User: The target is the ATP synthase epsilon chain from Pseudomonadota: MTMAADMRVHLRLPASVLFEGPAIALTATAADGAFGLLPNHVDFVTELVPSVLVLTEAGGRERFFGVDAGLLVKKGRRVEIAVHRGVESADLDRLRDTVNRSFAEIEDEERAARAALSRLEADMVRRFASLRRPHP

The starting 75-residue minibinder is: RFELLYRFLRETVYQFENYLEPLGIAISDEDIDEFFDELEDIVEELEDAGASEEVVSDVVFDQIIRFVVRYARDQ

Co-folded model of the target and the binder:
């Protein structure tokens, strides 16, 4: 009988689950660069940027996902990942192209979102300024 | 769908709250509720500006990421 030395990974989209199961390693990308996770990695939370995520299953098989921006949380041996968009493919060149095209193709709509976001960010800064935590 | 996205986002924030507390990150229920009220204001303003569902989805998801990361990085 063999004790599993792995992580439980759950990769979610708004409408579906891209992956759920055991993994022995995961490579993902945050704003400050690519990073690797192993089962005994310390607990943490980070944002993810649009990138290719590489997951190594317990048997050593690698799986590749193109993901949009999202969040990753590791707590103990559990890894929860929520991303806006994502696809799985064995073809890394096509996967990278898909990631890049998703962001390049939204430039006009990105302009509209940035304009609206600028107004809303000012409102949120005012609102969250009133929620400052107490200090001694 | 838009309702599905809201439900997903709300579940994501509450689910990540359960993982954030052991790391010393506290997001109060009041902060979460106010944040979702803000998201509804954001959606209304974007819709008034004629934004598509895709653009609304992008902006809302980005705001959730920023919300969680702000608390995580205050450590």
């Amino acid at each position: 009988m063999t004790m599993a030395a792995d992580m439980r990974v759950h990769l979610r989209l708004p409408a579906s689950v891209l992956f759920e199961g055991p993994a022995i390693a995961l490579t993902a990308t945050a704003a400050d660069g690519a990073f690797g996770l192993l089962p005994n990695h310390v607990d943490f939370v980070t944002e993810l940027v649009p990138s290719v995520l590489v997951l190594t299953e317990a048997g050593g098989r690698e799986r590749f996902f193109g993901v949009d921006a999202g969040l990753l949380v590791k707590k103990g041996r559990r890894v929860e990942i929520a991303v806006h968009r994502g696809v799985e493919s064995a073809d890394l060149d096509r996967l990278r192209d898909t990631v890049n095209r998703s962001f390049a193709e939204i430039e006009d709509e990105e302009r509209a979102a940035r304009a609206a976001l600028s107004r809303l960010e000012a409102d949120m800064v005012r609102r969250f300024a009133s929620l400052r935590r107490p200090h001694p | 769908r838009f309702e599905l996205l809201y439900r997903f986002l709300r579940e994501t924030v509450y689910q990540f709250e359960n993982y954030l507390e052991p790391l010393g990150i506290a997001i109060s229920d009041e902060d979460i509720d106010e944040f979702f009220d803000e998201l509804e204001d954001i959606v209304e303003e974007l819709e008034d500006a004629g934004a598509s569902e895709e653009v609304v989805s992008d902006v809302v998801f980005d705001q959730i990421i920023r919300f969680v990361v702000r608390y995580a990085r205050d450590q």

Where do they meet?

Reply: The binder's first helix lies on the target's strands around L71, V73 and E80. Its second meets helical target residues L120 to F128. Its third runs from target A69, H84 and R85 toward E47. All structures and binding changes here are computed, not measured.

User: The first candidate is P22M+V55I+D62K. Binder P22 touches target K75, V55 touches E109, and D62 has no steady partner. Which way is binding predicted to move?

Reply: Upward, so all three swaps carry forward. The pose shifts: M22 reaches target V73, K75, R78 and E80, I55 meets I106, E109 and E110, and K62 touches A69 and salt-bridges E110. Added packing and charge pairing probably outweigh lost contacts with target R12 and L13.

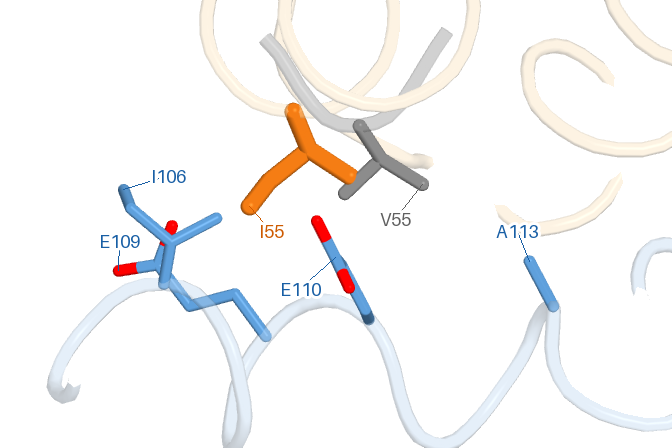
V55I beside target I106, E109 and E110, with the old side chain gray, the new orange and target residues blue. The close-ups each come from a single predicted structure, whose polar contacts are dashed; the text goes by what most predictions agree on, which may be fewer bonds.

User: In I65V+R66K, I65 rests on target E47, A69 and G70, while R66 now lacks a steady partner. Is the predicted effect enhancing, neutral or detrimental?

Reply: Enhancing, and both are kept. V65 trades target A69 for L71, and K66 pairs with E121. The smaller valine may sit better against the strands, though the credit is shared.

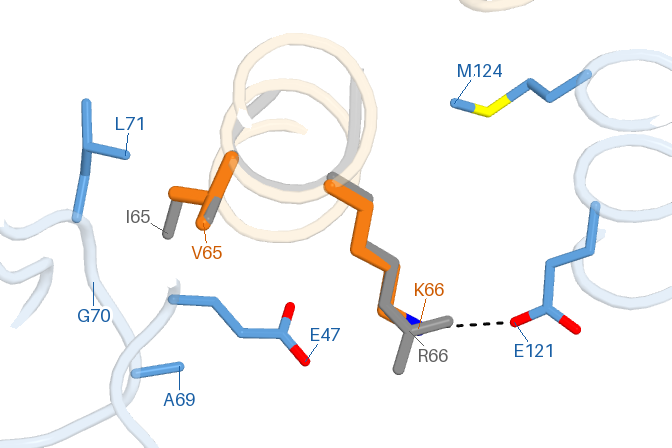
I65V+R66K with target E47, G70, L71 and E121.

User: F61I+K62G changes the ring on target V83 and H84 and the lysine paired with E110. Predicted gain, loss or no change?

Reply: A large loss, with no reliable pose. Isoleucine may not replace the ring's broad surface, and glycine can destabilize a helix.

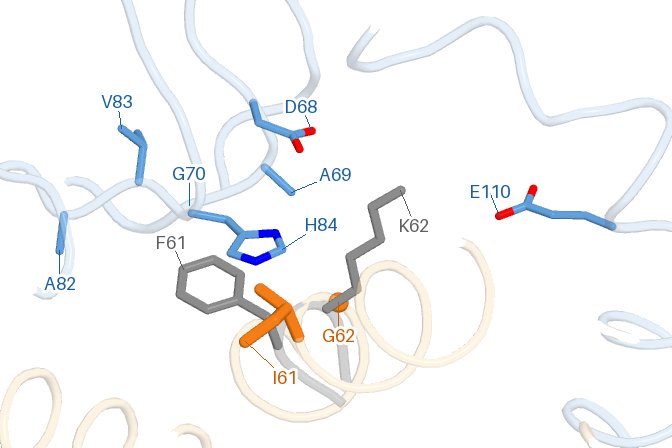
F61I+K62G with target V83, H84 and E110.

User: Take E54K+D58Y+R70F. E54 pairs with target R85; D58 hydrogen-bonds H84 near acidic D68 and E110; R70 grazes V125. Is the modelled complex strengthened or weakened?

Reply: Weakened, although Y58 spreads over target D68, A69, H84 and I106 and hydrogen-bonds E107, and F70 reaches R132. K54 touches I106 but loses the R85 salt bridge, a possible cost.

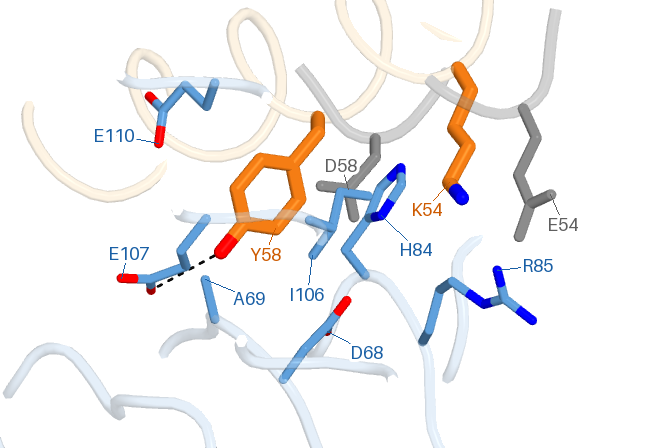
D58Y+E54K with target H84, R85, I106 and E107.

User: K62Q+V65I alters the partners of target E110 and L71. Where is it predicted to stand against the best design so far?

Reply: Far behind. Q62 only brushes target A69 and E110, and I65 returns from L71 to A69. Lost charge pairing and extra bulk may both contribute.

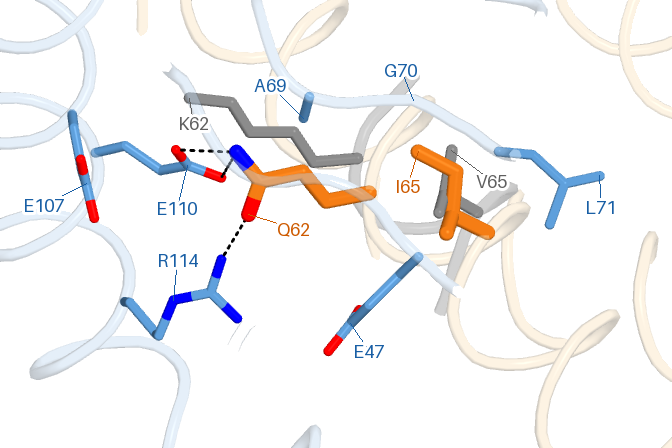
V65I+K62Q with target G70, L71 and E110.

User: For D41Y+K62V+D74Y, D41 has no steady contact, K62 pairs with target E110, and D74 grazes F128. Which way does predicted binding go?

Reply: It stays about level, so nothing is kept. V62 loses the salt bridge, while Y41 meets target A116 and R119 and Y74 meets F128. Either the tyrosines compensate or that bridge is dispensable.

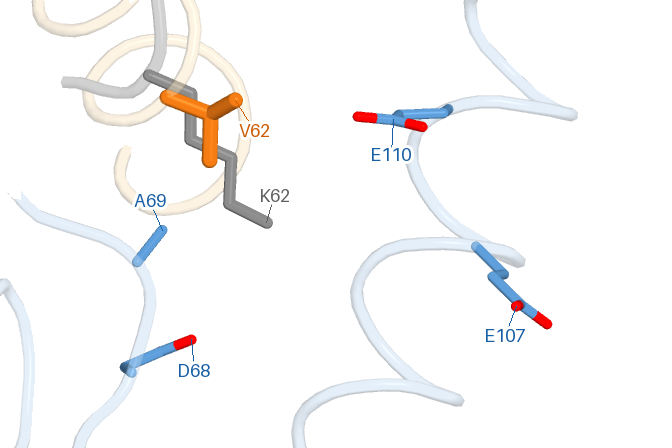
K62V with target A69 and E110.

User: In Y19N+D58E+A72G, Y19 covers target L71, V73 and E80, D58 bonds to H84, and A72 skims V45. How would you classify the predicted effect?

Reply: Strongly detrimental. N19 touches only target K75, and E58 exchanges H84 for R85 while remaining near acidic D68. G72 still skims V45. Losing the ring's cover on the strands is a plausible cause.

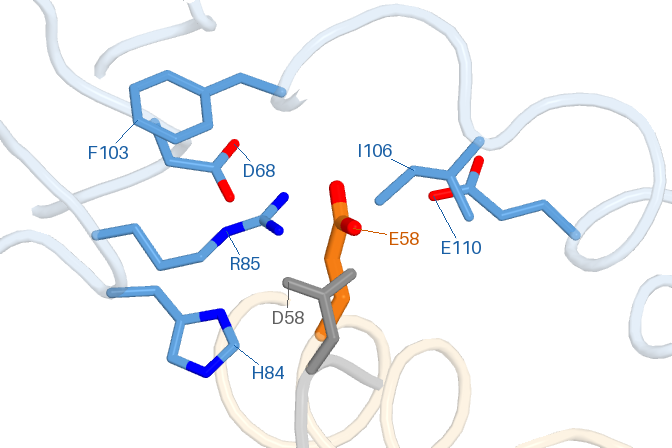
D58E with target D68, H84 and R85.

User: D58Y+V65T+R73V changes D58 at target H84, V65 on E47, G70 and L71, and R73, lightly touching V45 and T46. Expected gain, loss or no change?

Reply: A loss. Y58 packs widely without the hydrogen bond to target H84, T65 keeps valine's neighbors, and V73 loses contact. Tyrosine may crowd this spot, and polar threonine may suit target L71 poorly.

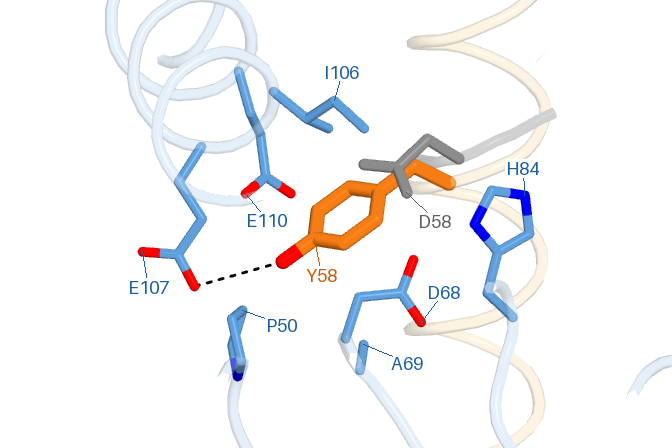
D58Y with target D68, H84, I106 and E110.

User: With F8Y+F35Q+F61E, three rings change: F8 on target P14, F35 just touching M124, and F61 on V83 and H84. Stronger or weaker in the model?

Reply: Much weaker, and no dependable pose emerges. Putting a charge against greasy target V83 is one suspect; disturbing the binder's own packing is another.

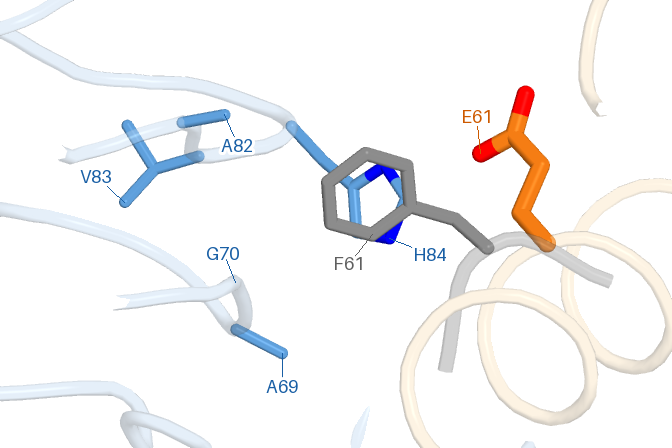
F61E with target V83 and H84.

User: In L23M+Y71K, L23 contacts target V45, V73 and K75, and Y71 lies on F128. Is it predicted ahead of the best design so far, behind or level?

Reply: Far behind. M23 keeps target K75 but leaves the valines for D43 and F44, and K71 has no steady partner. Lost hydrophobic packing at both sites may explain it.

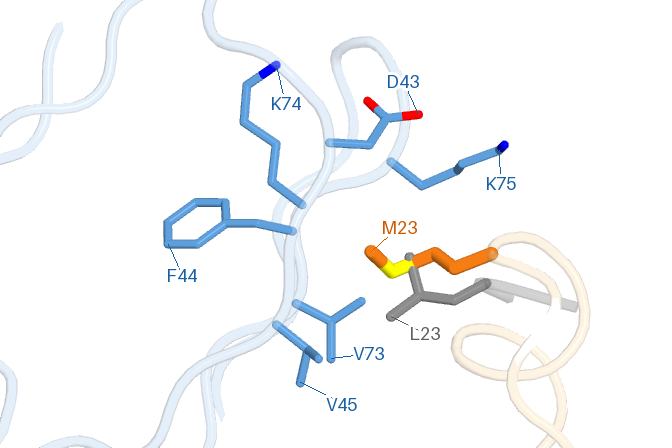
L23M with target D43, F44, V45 and K75.

User: I42R+V59T+R73L replaces I42 on target L117 and L120, V59 on E110 and L117, and R73 near V45. Which direction is predicted?

Reply: Sharply downward. The pose shifts, and none of the new residues holds a contact. The target's helical leucines probably favor nonpolar partners over arginine and threonine.

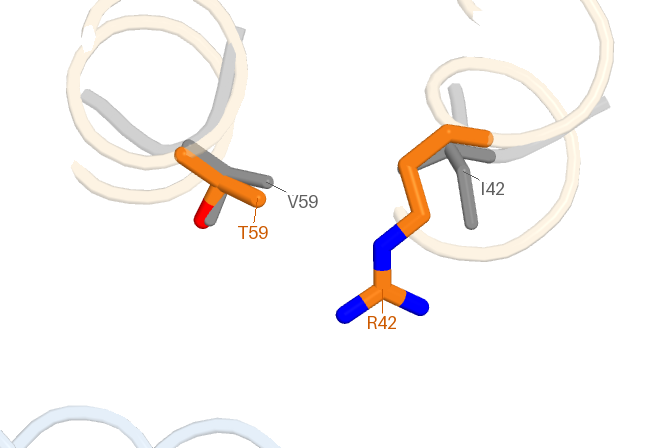
I42R+V59T, with the old binder laid onto the new pose and no target residue close enough to draw.

User: F61L+F67T swaps the rings on target V83 and H84 and on F128. Enhancing, neutral or detrimental in the prediction?

Reply: Severely detrimental, leaving no trustworthy pose. Leucine stays hydrophobic, so flat aromatic shape may matter at 61, though losing F67 could also be responsible.

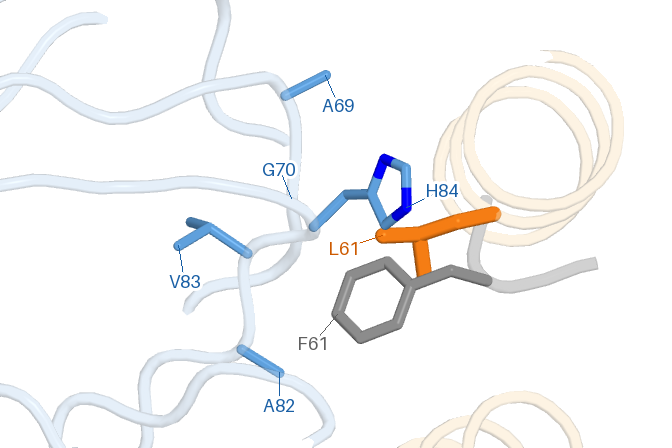
F61L with target V83 and H84.

User: L23A+F61H+Y71H changes L23 on target V45, V73 and K75, F61 on V83 and H84, and Y71 on F128. Computed gain, loss or no change?

Reply: A large loss. A23 has just a backbone hydrogen bond to target K75, H61 keeps H84 but not V83, and H71 loses F128. All three shed nonpolar surface, the likely cost.

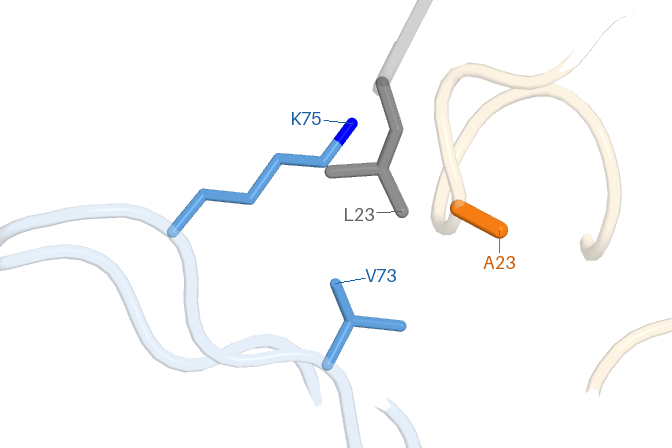
L23A with target V73 and K75, the old binder laid onto the new pose.

User: In Y19W+I42K+K62F, Y19 rests on target L71, V73 and E80, I42 on L117 and L120, and K62 on A69 and E110. Does the modelled complex strengthen or weaken?

Reply: It weakens greatly, with no credible pose. Oversized rings or a charge facing the target's leucines could be responsible, but there are no contacts to judge by.

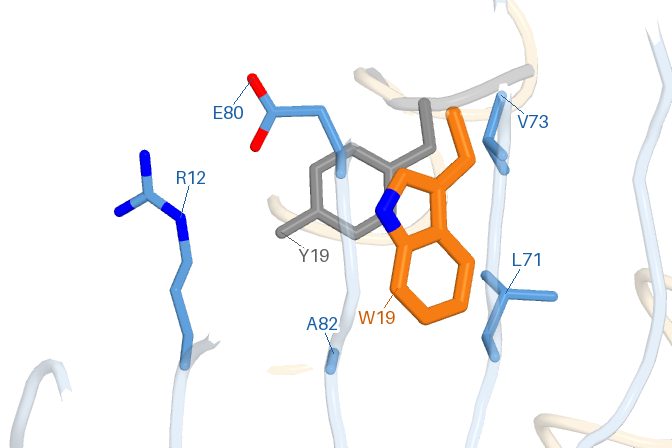
Y19W laid onto the earlier design's pose, with target L71, V73 and E80.

User: For D58S+Q63L+D74S, D58 bonds to target H84 near D68 and E110, Q63 touches L117, and D74 grazes F128. Where is it predicted to stand?

Reply: Ahead, becoming the best design so far. S58 hydrogen-bonds target E110, L63 packs against M124, S74 meets R132, and binder K66 now pairs with target E47. Serine plausibly relieves repulsion without tyrosine's bulk, while leucine suits the nonpolar methionine.

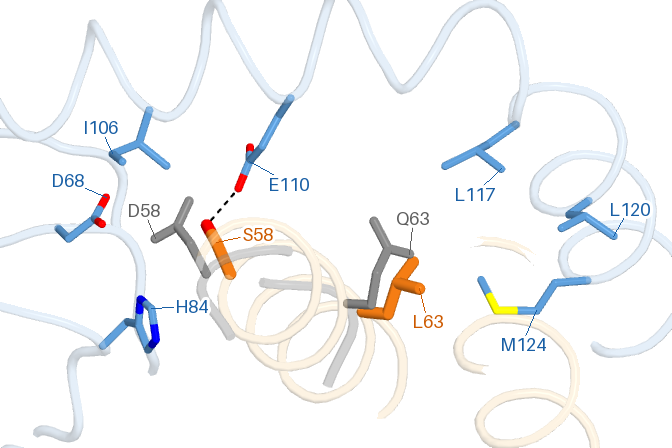
D58S+Q63L with target D68, E110 and M124.

User: In E38D+A51F, E38 salt-bridges target R127, and loop residue A51 has no steady partner. Which way does computed binding move?

Reply: Hardly at all, so neither is kept. D38 retains the bridge and touches target M124, and F51 meets A112 and A113. Losing the pairing of K66 with target E47 may offset the extra packing.

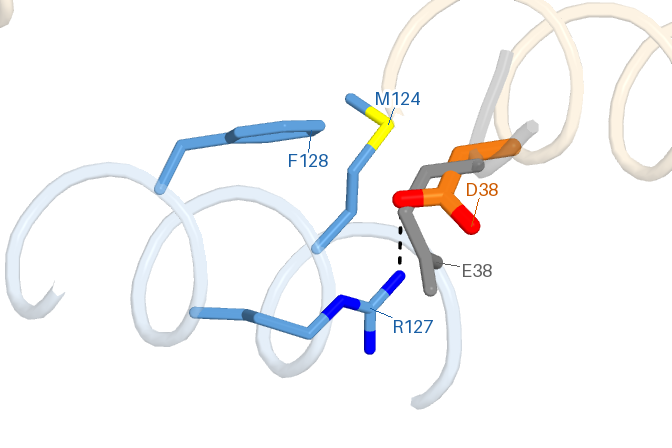
E38D with target M124 and R127.

User: E34A+F35Y+E38N changes E34 and F35, which brush target L131 and M124, and E38, paired with R127. How does the predicted effect classify?

Reply: Detrimental. Y35 settles on target M124, but A34 and N38 only graze R127, and K66 loses target E47. Since aspartate preserves the R127 bridge, charge at 38 probably counts more than length.

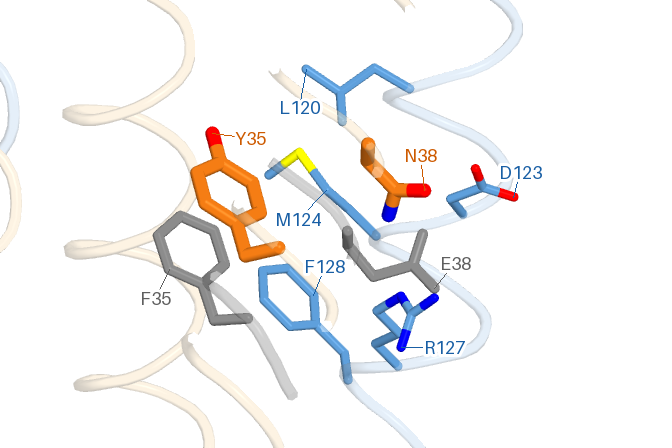
E38N+F35Y with target M124 and R127.

User: In V13R+Y19L, V13 has no steady target contact, and Y19 lies on target V73 and E80. Predicted gain, loss or no change?

Reply: A large loss, which the contacts hardly explain. L19 keeps both partners and R13 finds none, though binder L23 loses target K75. Arginine might disrupt the binder's fold, or the ring may matter.

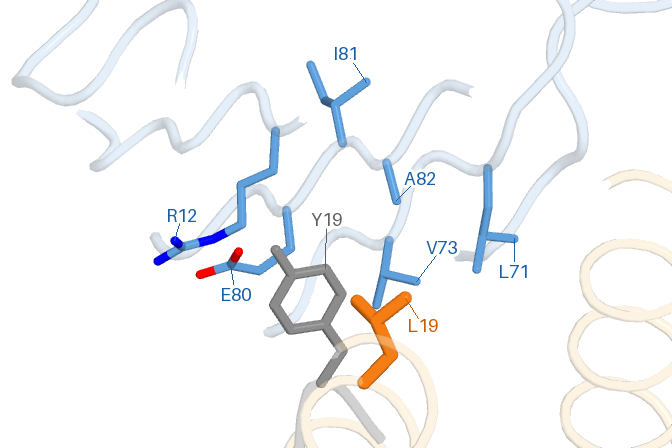
Y19L with target V73 and E80.

User: S58D+K62S+K66R alters S58 and K62, both engaging target E110, and K66, paired with E47. Is the complex expected to strengthen or weaken?

Reply: To weaken. D58 regains target H84 and R85 but sits near D68, S62 only brushes A69, and R66 pairs with E121. Renewed repulsion and leaving E110 unpartnered are plausible causes.

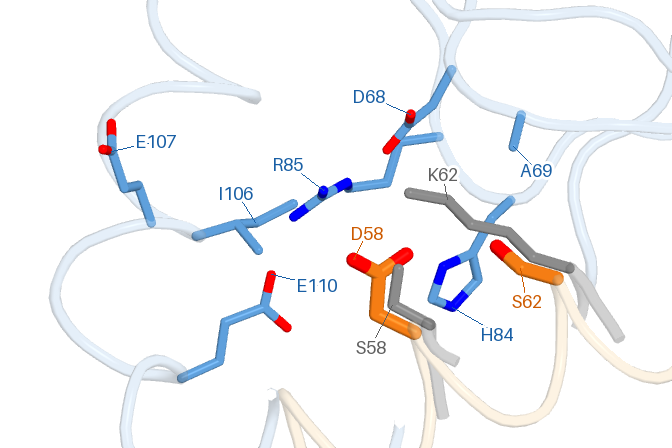
S58D+K62S with target D68, H84, R85 and E110.

User: Which design is best overall?

Reply: The one carrying P22M+V55I+D58S+D62K+Q63L+I65V+R66K+D74S, predicted to bind far better than the start: RFELLYRFLRETVYQFENYLEMLGIAISDEDIDEFFDELEDIVEELEDAGASEEIVSSVVFKLIVKFVVRYARSQ

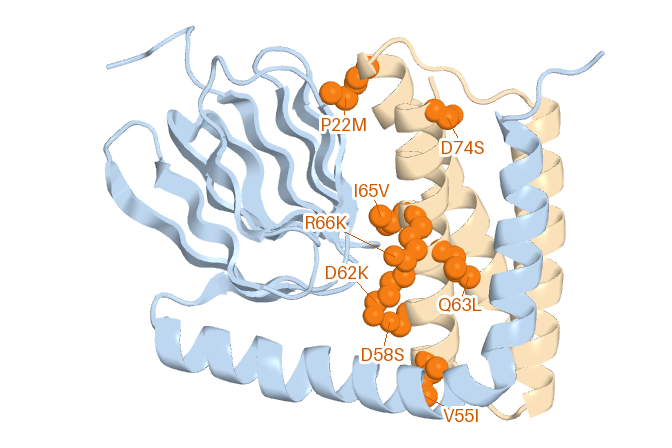
The final complex, with the target pale blue, the binder pale orange and changed side chains as orange spheres.

User: What does this target want from a binder?

Reply: The predictions favor hydrophobic cover on its strands: binder F16, Y19, M22 and L23 across target V45, L71 and V73, compact V65 against G70 and L71, and F61 on V83 and H84. Against its helices, they favor nonpolar I42, I55, V59 and L63, and aromatic F67 and Y71 near target F128.

They also favor matched polar groups: small, neutral S58 and positive K62 by target E110, K66 by E47, and acids at binder 38 and 54 facing R127 and R85.

They disfavor replacing F61, Y19 or L23, a positive charge at 42, and acids or bulk at 58. Extra contacts alone do not ensure better predicted binding. Every candidate combines swaps, so these preferences for single positions remain inferences.